The starting design is a nanobody of 121 residues, modelled against a largely helical patch on a phosphopantetheine-containing protein from Gammaproteobacteria.

The target: MHKHEFIALVEDFMDIKLTESAMSMQLVDLEGWDSLHAVRLLSELEMLTGHPVPIPAFLKANTLGDIHRLATLEEAL

The starting nanobody: QVQLVESGGGLVQAGDSLRLSCAASGLTSSNNRMGWFRQAPGREREFVASISTRGVTFYGTDSVKGRFAISRDNAKNTMYLQMNSLKPEDTAVYYCAANDYSSSGLPTYYWGQGTQVTVSS

The two are predicted to dock like this:
């Protein structure tokens, strides 16, 4: 999954506007982000990639870029 | 109760077009994403395309993106997949799916029963 596709997914699902600099933005600073949004994003990534995202690694993510890297690694498998 | 009913599959020749439809009933959220997946015999299910209620689309591979077009009619809760320039490699069972973003709970993914698409050379 390319960066711009990942950003578009987050924009659509959260109904917000982002730039590529948002990839290094802390999740705690992302307006409206919470644990329900995290679970929903995990569900979308699993469905779009066809593979589960590792829960322990997902829980350690601090930025959108961290989450994107997890989704990209799962596609490589 | 969410139900997804696929239609439009069939047997066609390489180069032909088909249009798949997925009629959804019982989706409770005004914010959802519908998609198409396919599974050929002996292969894992693969993502083809998806579209949200806002019209934001994703495609699985570049070869699909150039030949297939996803759309939806929110008033009818119906999603479509226009498949052009079909190849024998596109032969699979095509499944409709929906991710309903219920405000009160965890996301729930729903699956249709599938429609067969067969492309002969």
């Amino acid at each position: 999954m390319h960066k711009h596709e990942f950003i578009a997914l987050v924009e659509d699902f959260m109904d917000i506007k982002l730039t590529e600099s948002a990839m290094s933005m802390q999740l705690v600073d992302l307006e409206g982000w919470d644990s329900l949004h995290a679970v929903r994003l995990l569900s979308e990534l699993e469905m779009l990639t066809g593979h589960p995202v590792p829960i322990p690694a997902f829980l350690k993510a601090n930025t959108l870029g961290d989450i994107h890297r997890l989704a990209t690694l799962e596609e490589a498998l | 109760q969410v139900q997804l009913v696929e239609s439009g599959g069939g047997l066609v020749q390489a180069g032909d077009s088909l249009r798949l439809s997925c009629a959804a009933s019982g989706l409770t959220s005004s914010n959802n994403r519908m998609g198409w997946f396919r599974q050929a015999p002996g292969r894992e299910r693969e993502f083809v395309a998806s579209i949200s209620t806002r019209g934001v689309t994703f495609y699985g591979t570049d070869s699909v993106k150039g030949r297939f077009a996803i759309s939806r009619d929110n008033a009818k809760n119906t999603m479509y997949l226009q498949m052009n320039s079909l190849k024998p490699e596109d032969t699979a069972v095509y499944y409709c799916a929906a991710n309903d973003y219920s405000s009160s709970g965890l996301p729930t993914y729903y699956w249709g029963q599938g429609t067969q698409v067969t492309v002969s050379s």

Numbering is sequential along each chain, without an antibody scheme. The nanobody's Arg33, in CDR1, and Ser52, Arg54 and Val56, in CDR2, gather around the target's Asp12, with Phe58 alongside. CDR3 lies across the target helix running from Val39 to Met47, while the framework's Phe37 and Phe47 meet the target's Met47 and Leu48, respectively. All structures and outcomes here are model predictions, and experiments might show something different.

The first trial changes valine 56 to threonine and tyrosine 101 to arginine, and predicted binding is essentially unchanged. Thr56 adds a hydrogen bond to the target's Asp12. In CDR3, Arg101 trades a hydrogen bond to the target's Glu44 for salt bridges to Glu44 and Asp12. Meanwhile, the binder's Arg54 loses its Asp12 salt bridge and Asn99 its Glu44 bond, so gains and losses may cancel. The starting design remains the running best.

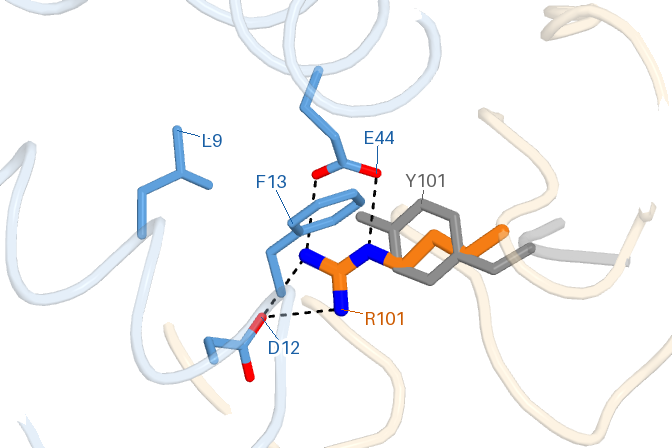
Tyrosine 101 to arginine, with the old side chain gray, the new one orange, and the target's Leu9, Asp12, Phe13 and Glu44 blue. Only one of the repeated predictions is pictured each time, with dashes for its possible hydrogen bonds; the description keeps to bonds found in a majority of the models.

Next, serine 52 to alanine with arginine 54 to serine is predicted to bind worse. Ser52 hydrogen-bonded to the target's Asp12, and Arg54 paired with Asp12 and Asp15. The variant cannot be placed reliably, but removing a hydroxyl and a positive charge plausibly leaves those acids short of partners.

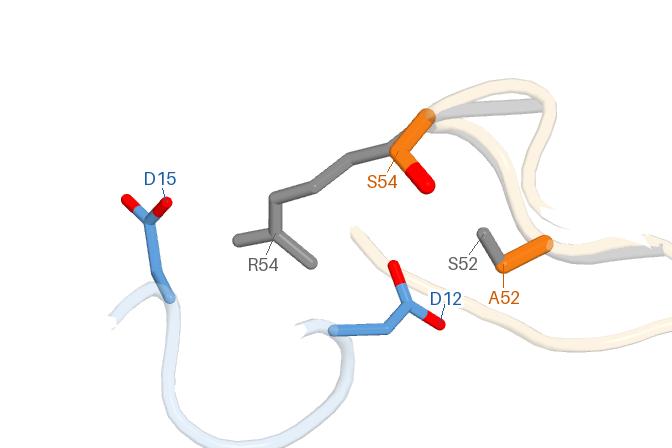
Serine 52 to alanine and arginine 54 to serine, laid onto the earlier pose by the target's Asp12 and Asp15.

With tyrosine 109 to methionine, in CDR3, the modelled interface improves. Both side chains rest against the target's Met47, which the binder's Arg33 now reaches too, although Tyr101 and Ser102 give up contacts. A flexible, nonpolar chain may fit around Met47 more easily than a rigid ring. This becomes the running best.

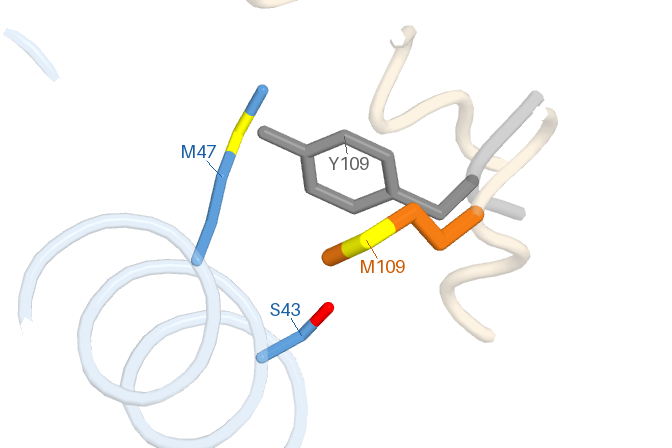
Tyrosine 109 to methionine beside the target's Ser43 and Met47.

Arginine 54 to serine with tyrosine 101 to phenylalanine is predicted to diminish binding. Ser54 hydrogen-bonds to the target's Asp12 but offers no salt bridge and no longer reaches Asp15. Phe101 still leans on the target's Arg40, but lacks the hydroxyl that bonded to Glu44. Either loss could be responsible, and neither edit is kept.

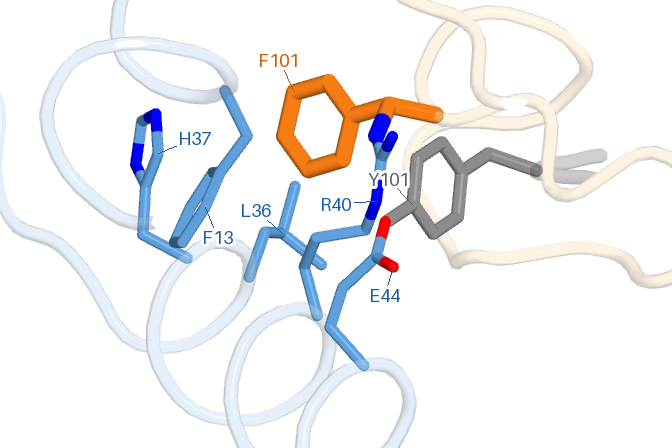
Tyrosine 101 to phenylalanine among the target's Phe13, Leu36, His37, Arg40 and Glu44.

Methionine 34 to leucine with asparagine 99 to leucine is predicted to bind more tightly. Position 34, in CDR1, only grazes the target's Met47 either way. In CDR3, Asn99 had a hydrogen bond to the target's Ser43, whereas Leu99 nestles against Ser43, Glu44 and Met47. That broader contact is a plausible explanation, though the edits are not tested apart. The binder's Asn31 also gains a backbone hydrogen bond to the target's Arg40. Both edits join the running best.

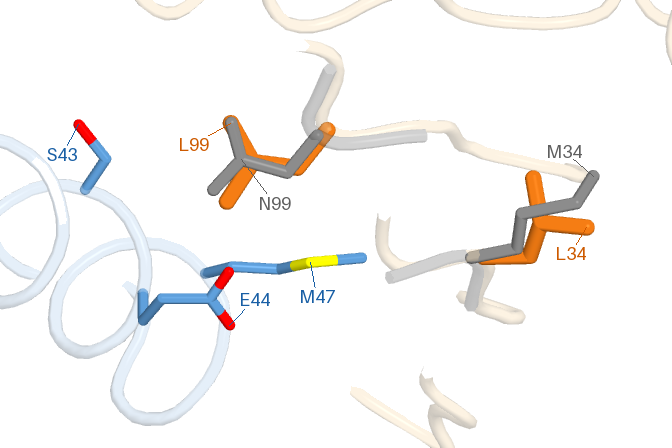
Methionine 34 to leucine and asparagine 99 to leucine near the target's Ser43, Glu44 and Met47.

Serine 52 to glutamate with tyrosine 101 to arginine is far inferior by the score. No dependable pose emerges to show what replaces their bonds to the target's Asp12 and Glu44. Arg101 was tolerated in the first trial, in a different setting, so suspicion falls on Glu52, which would bring a negative charge close to Asp12.

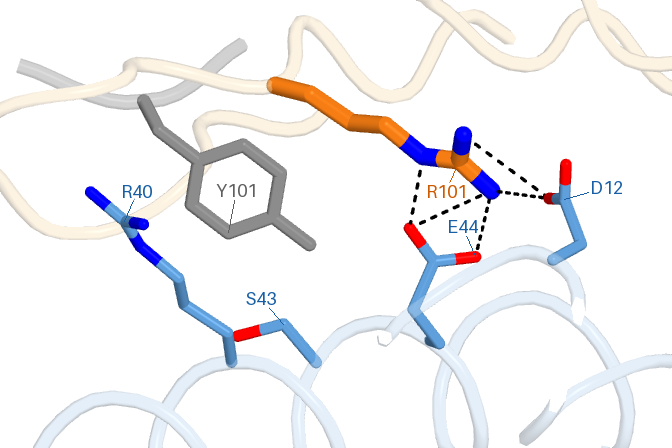
Tyrosine 101 to arginine with the target's Asp12, Arg40, Ser43 and Glu44.

Arginine 33 to serine, on its own, is predicted to bind much more weakly. The long arginine formed salt bridges with the target's Asp12 and Glu44 and lay against Met47. Serine manages only a hydrogen bond to Glu44, and the binder's Asn31 loses its bond to the target's Arg40. Arg33 appears to tie the two sides of the site together.

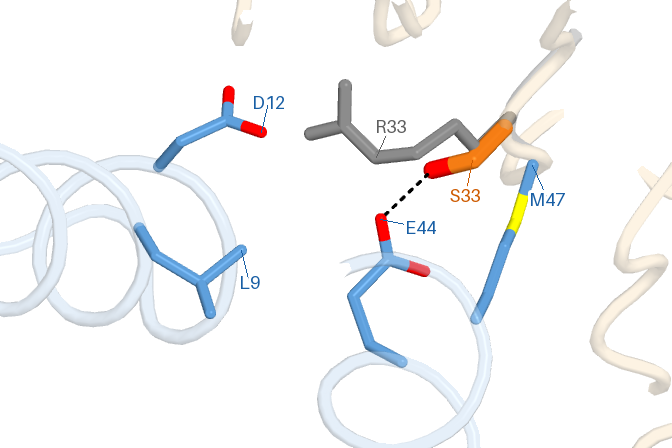
Arginine 33 to serine amid the target's Leu9, Asp12, Glu44 and Met47.

When asparagine 31 goes to aspartate and arginine 33 to asparagine, the modelled interface deteriorates. Asp31 keeps the backbone bond to the target's Arg40 and adds a salt bridge with it. Asn33, however, only hydrogen-bonds to the target's Glu44, leaving Asp12 and Met47 behind. The new charge pair seems insufficient to compensate.

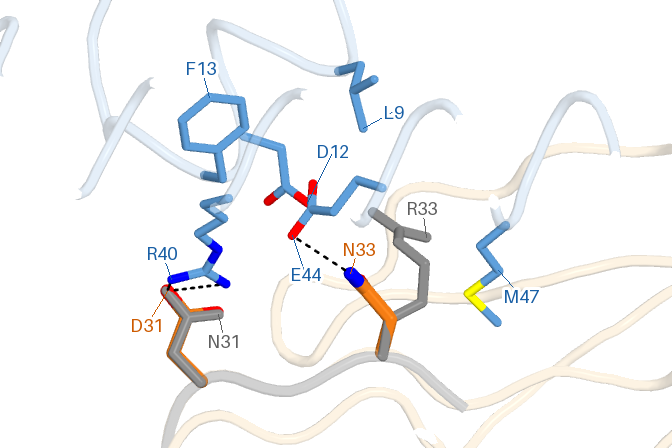
Asparagine 31 to aspartate and arginine 33 to asparagine, with the target's Asp12, Arg40, Glu44 and Met47.

Asparagine 32 to arginine with arginine 54 to proline is predicted to diminish binding sharply. In CDR1, Asn32 only brushed the target's Arg40, and Arg32 finds no lasting partner. Pro54 gives up the salt bridges to the target's Asp12 and Asp15 and the hydrogen bond to Asp12's backbone. Proline cannot donate such a bond and may also distort CDR2.

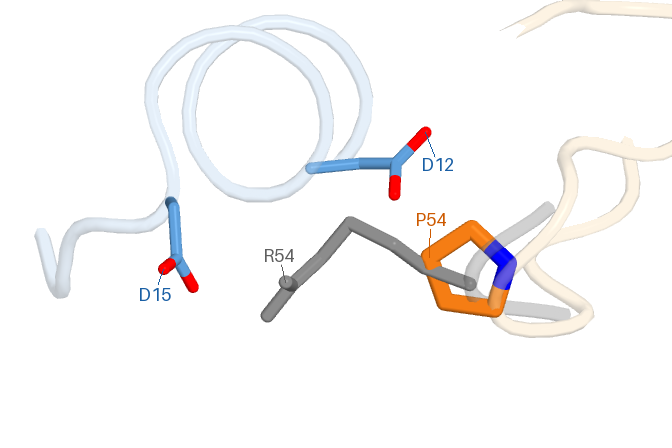
Arginine 54 to proline by the target's Asp12 and Asp15.

Phenylalanine 58 to tyrosine with glycine 105 to asparagine is predicted to bind far worse. Phe58 covered the target's Glu5, Ala8, Leu9 and Leu48, while Gly105, in CDR3, skimmed Val39. The new pose is too uncertain to explain the result. A hydroxyl may suit that mostly nonpolar patch poorly, or the loop may need glycine's flexibility.

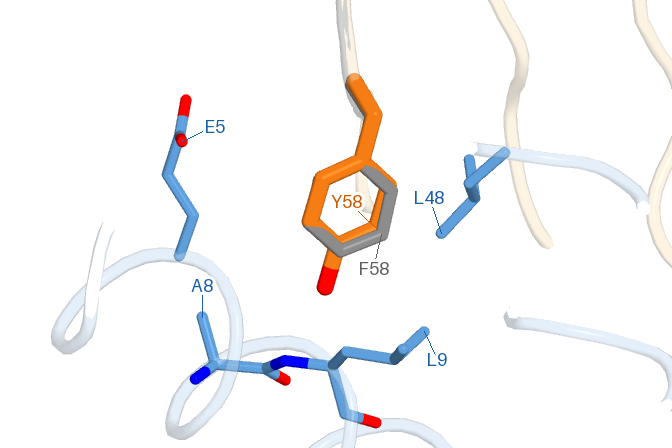
Phenylalanine 58 to tyrosine against the target's Glu5, Ala8, Leu9 and Leu48.

Asparagine 31 to phenylalanine with arginine 33 to threonine comes out about level by the score. Phe31 exchanges the backbone bond to the target's Arg40 for contact with Asp12 and Phe13. Thr33 has no salt bridges, but hydrogen-bonds to the target's Glu44 and, unlike serine or asparagine, still touches Met47. Nonpolar contact may therefore make up for the missing charge. The running best stands.

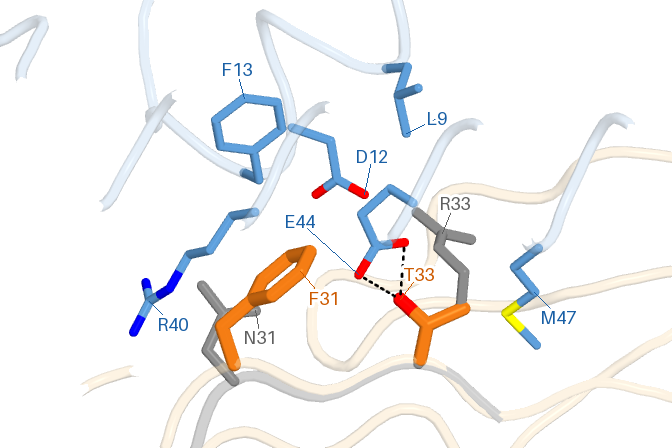
Asparagine 31 to phenylalanine and arginine 33 to threonine, with the target's Asp12, Phe13, Glu44 and Met47.

Valine 56 to leucine with phenylalanine 58 to leucine is predicted to boost binding. Val56 touched only the target's Asp12, but the longer Leu56 extends to Ala8 and Leu9, ground that Phe58 had covered. Leu58 retains just Leu48. The leucines seem to share this surface more comfortably, even though the binder's Arg54 loses its salt bridge to Asp12. The pair is carried forward in the running best.

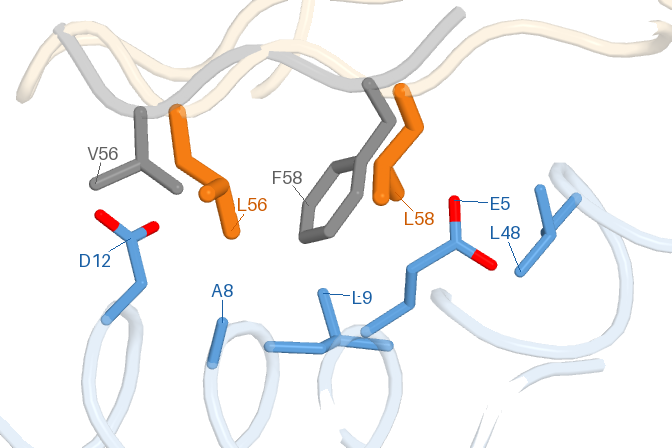
Valine 56 to leucine and phenylalanine 58 to leucine over the target's Ala8, Leu9, Asp12 and Leu48.

Arginine 54 to tyrosine with leucine 56 to isoleucine is predicted to bind much more weakly, and its placement is unreliable. Tyrosine cannot reproduce the salt bridge to the target's Asp15. Isoleucine, which branches nearer the backbone, might fit Ala8 and Leu9 differently. Their separate effects are unknown.

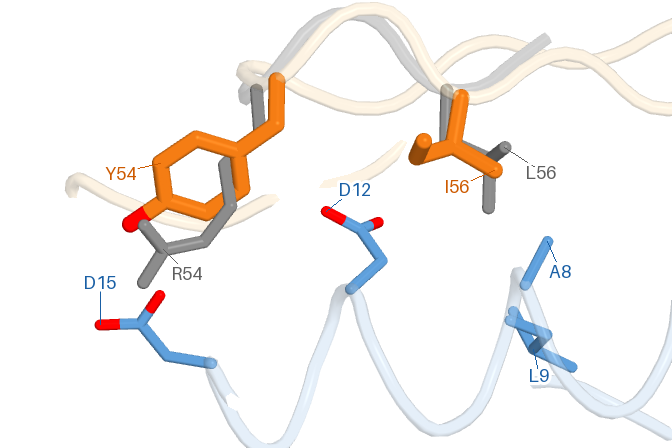
Arginine 54 to tyrosine and leucine 56 to isoleucine near the target's Ala8, Leu9, Asp12 and Asp15.

With leucine 56 to glycine alone, the modelled interface deteriorates greatly. Contact with the target's Ala8 and Leu9 disappears, Asp12 is scarcely reached, and the binder's Asn31 again loses its bond to the target's Arg40. Without a side chain here, the nonpolar patch is probably left poorly covered.

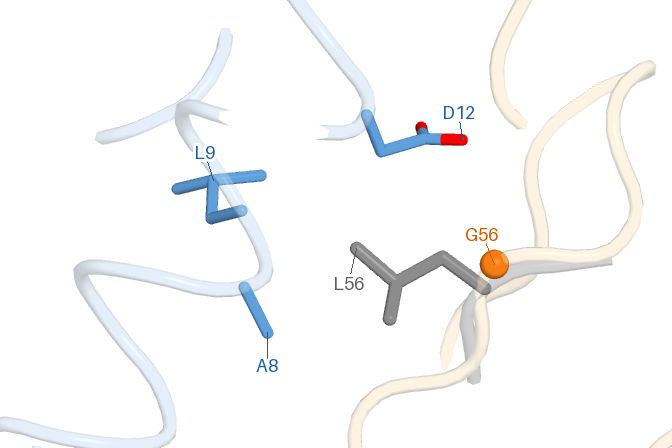
Leucine 56 to glycine beside the target's Ala8, Leu9 and Asp12.

Serine 52 to glycine with arginine 54 to serine is markedly inferior by the score. Gly52 cannot make the hydroxyl bond to the target's Asp12. Ser54 supplies a hydrogen bond to that residue but abandons Asp15. The binder's Leu58 picks up the target's Leu9, apparently too little to offset the thinner polar network.

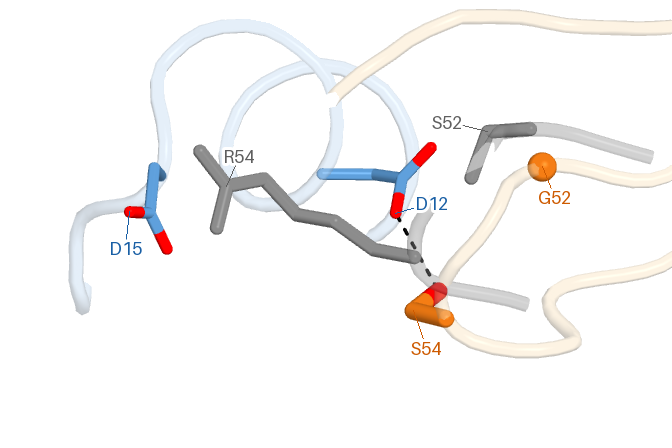
Serine 52 to glycine and arginine 54 to serine facing the target's Asp12 and Asp15.

Serine 52 to lysine with leucine 56 to histidine is predicted to bind far worse, with no trustworthy pose. Lysine's charge might seem to suit the target's Asp12, but its length may crowd the space where serine bonded. Histidine also brings a polar ring to where leucine met Ala8 and Leu9.

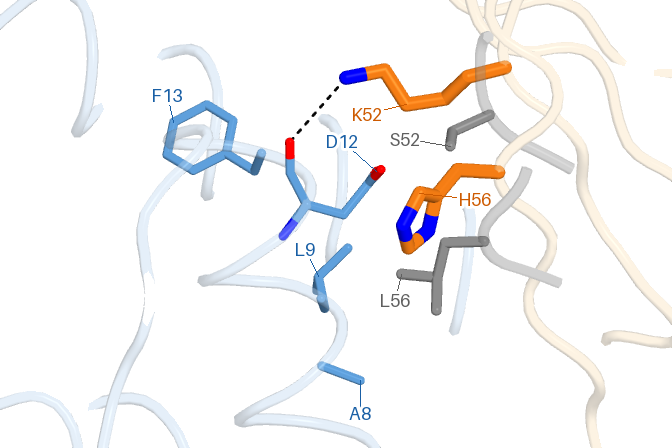
Serine 52 to lysine and leucine 56 to histidine near the target's Ala8, Leu9, Asp12 and Phe13.

Glycine 35 to aspartate with alanine 97 to proline is predicted to diminish binding severely. These small residues, in CDR1 and CDR3, had only marginal contact with the target's Met47, and the variant has no clear placement, so contacts explain little. A buried charge or a proline could disturb the nanobody's own fold.

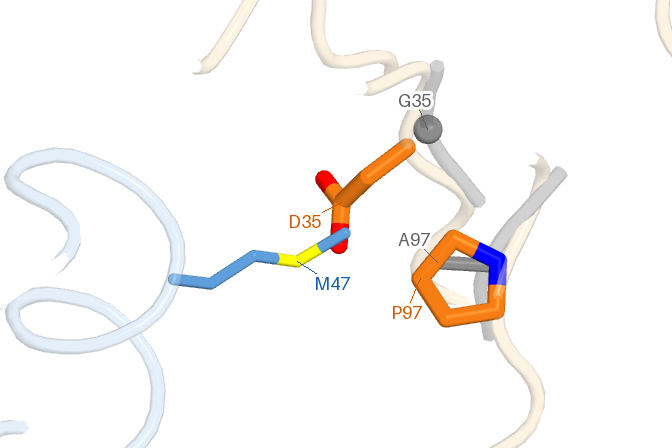
Glycine 35 to aspartate and alanine 97 to proline, laid onto the earlier pose by the target's Met47.

The best design overall comes from the twelfth trial. It carries methionine at 109 and leucine at 34, 56, 58 and 99, has a confidently modelled interface, and is predicted to bind far better than the start.

Its sequence: QVQLVESGGGLVQAGDSLRLSCAASGLTSSNNRLGWFRQAPGREREFVASISTRGLTLYGTDSVKGRFAISRDNAKNTMYLQMNSLKPEDTAVYYCAALDYSSSGLPTMYWGQGTQVTVSS

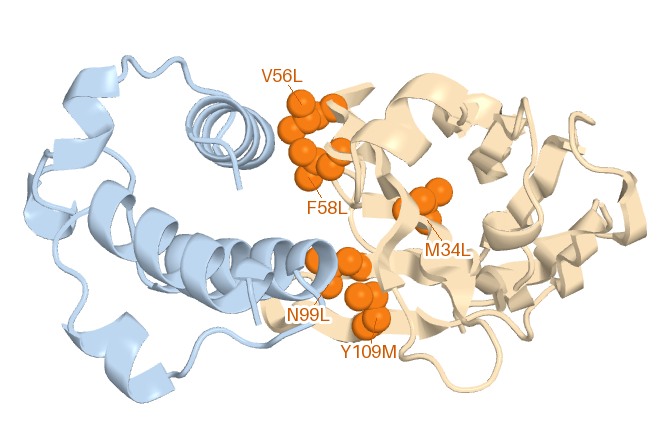
The final complex, with the target pale blue, the binder pale orange, and side chains that differ from the start as orange spheres.

So what does this target want? The predictions favor polar partners for its acids, set among well-fitted nonpolar side chains. On the binder, that means a small hydrogen-bonding serine at 52 for the target's Asp12, arginine at 54 for Asp15 and the Asp12 backbone, and tyrosine at 101 for Glu44, though these were only edited in combinations. Arginine at 33 spans the target's Asp12, Glu44 and Met47, and threonine matches it when paired with phenylalanine at 31.

For the nonpolar surface, the predictions favor leucines at binder positions 56 and 58 over the target's Ala8, Leu9 and Leu48, and leucine at 99 with methionine at 109 around its Met47. The unedited Phe37, Phe47 and Pro107 of the binder complete that cover. They argue against trimming 56 to glycine or 33 to serine and, less directly, against giving up Arg54, putting long charged residues at 52, or introducing aspartate at 35 with proline at 97. In these models, an added salt bridge does not guarantee a gain, and every accepted step brings in an aliphatic side chain.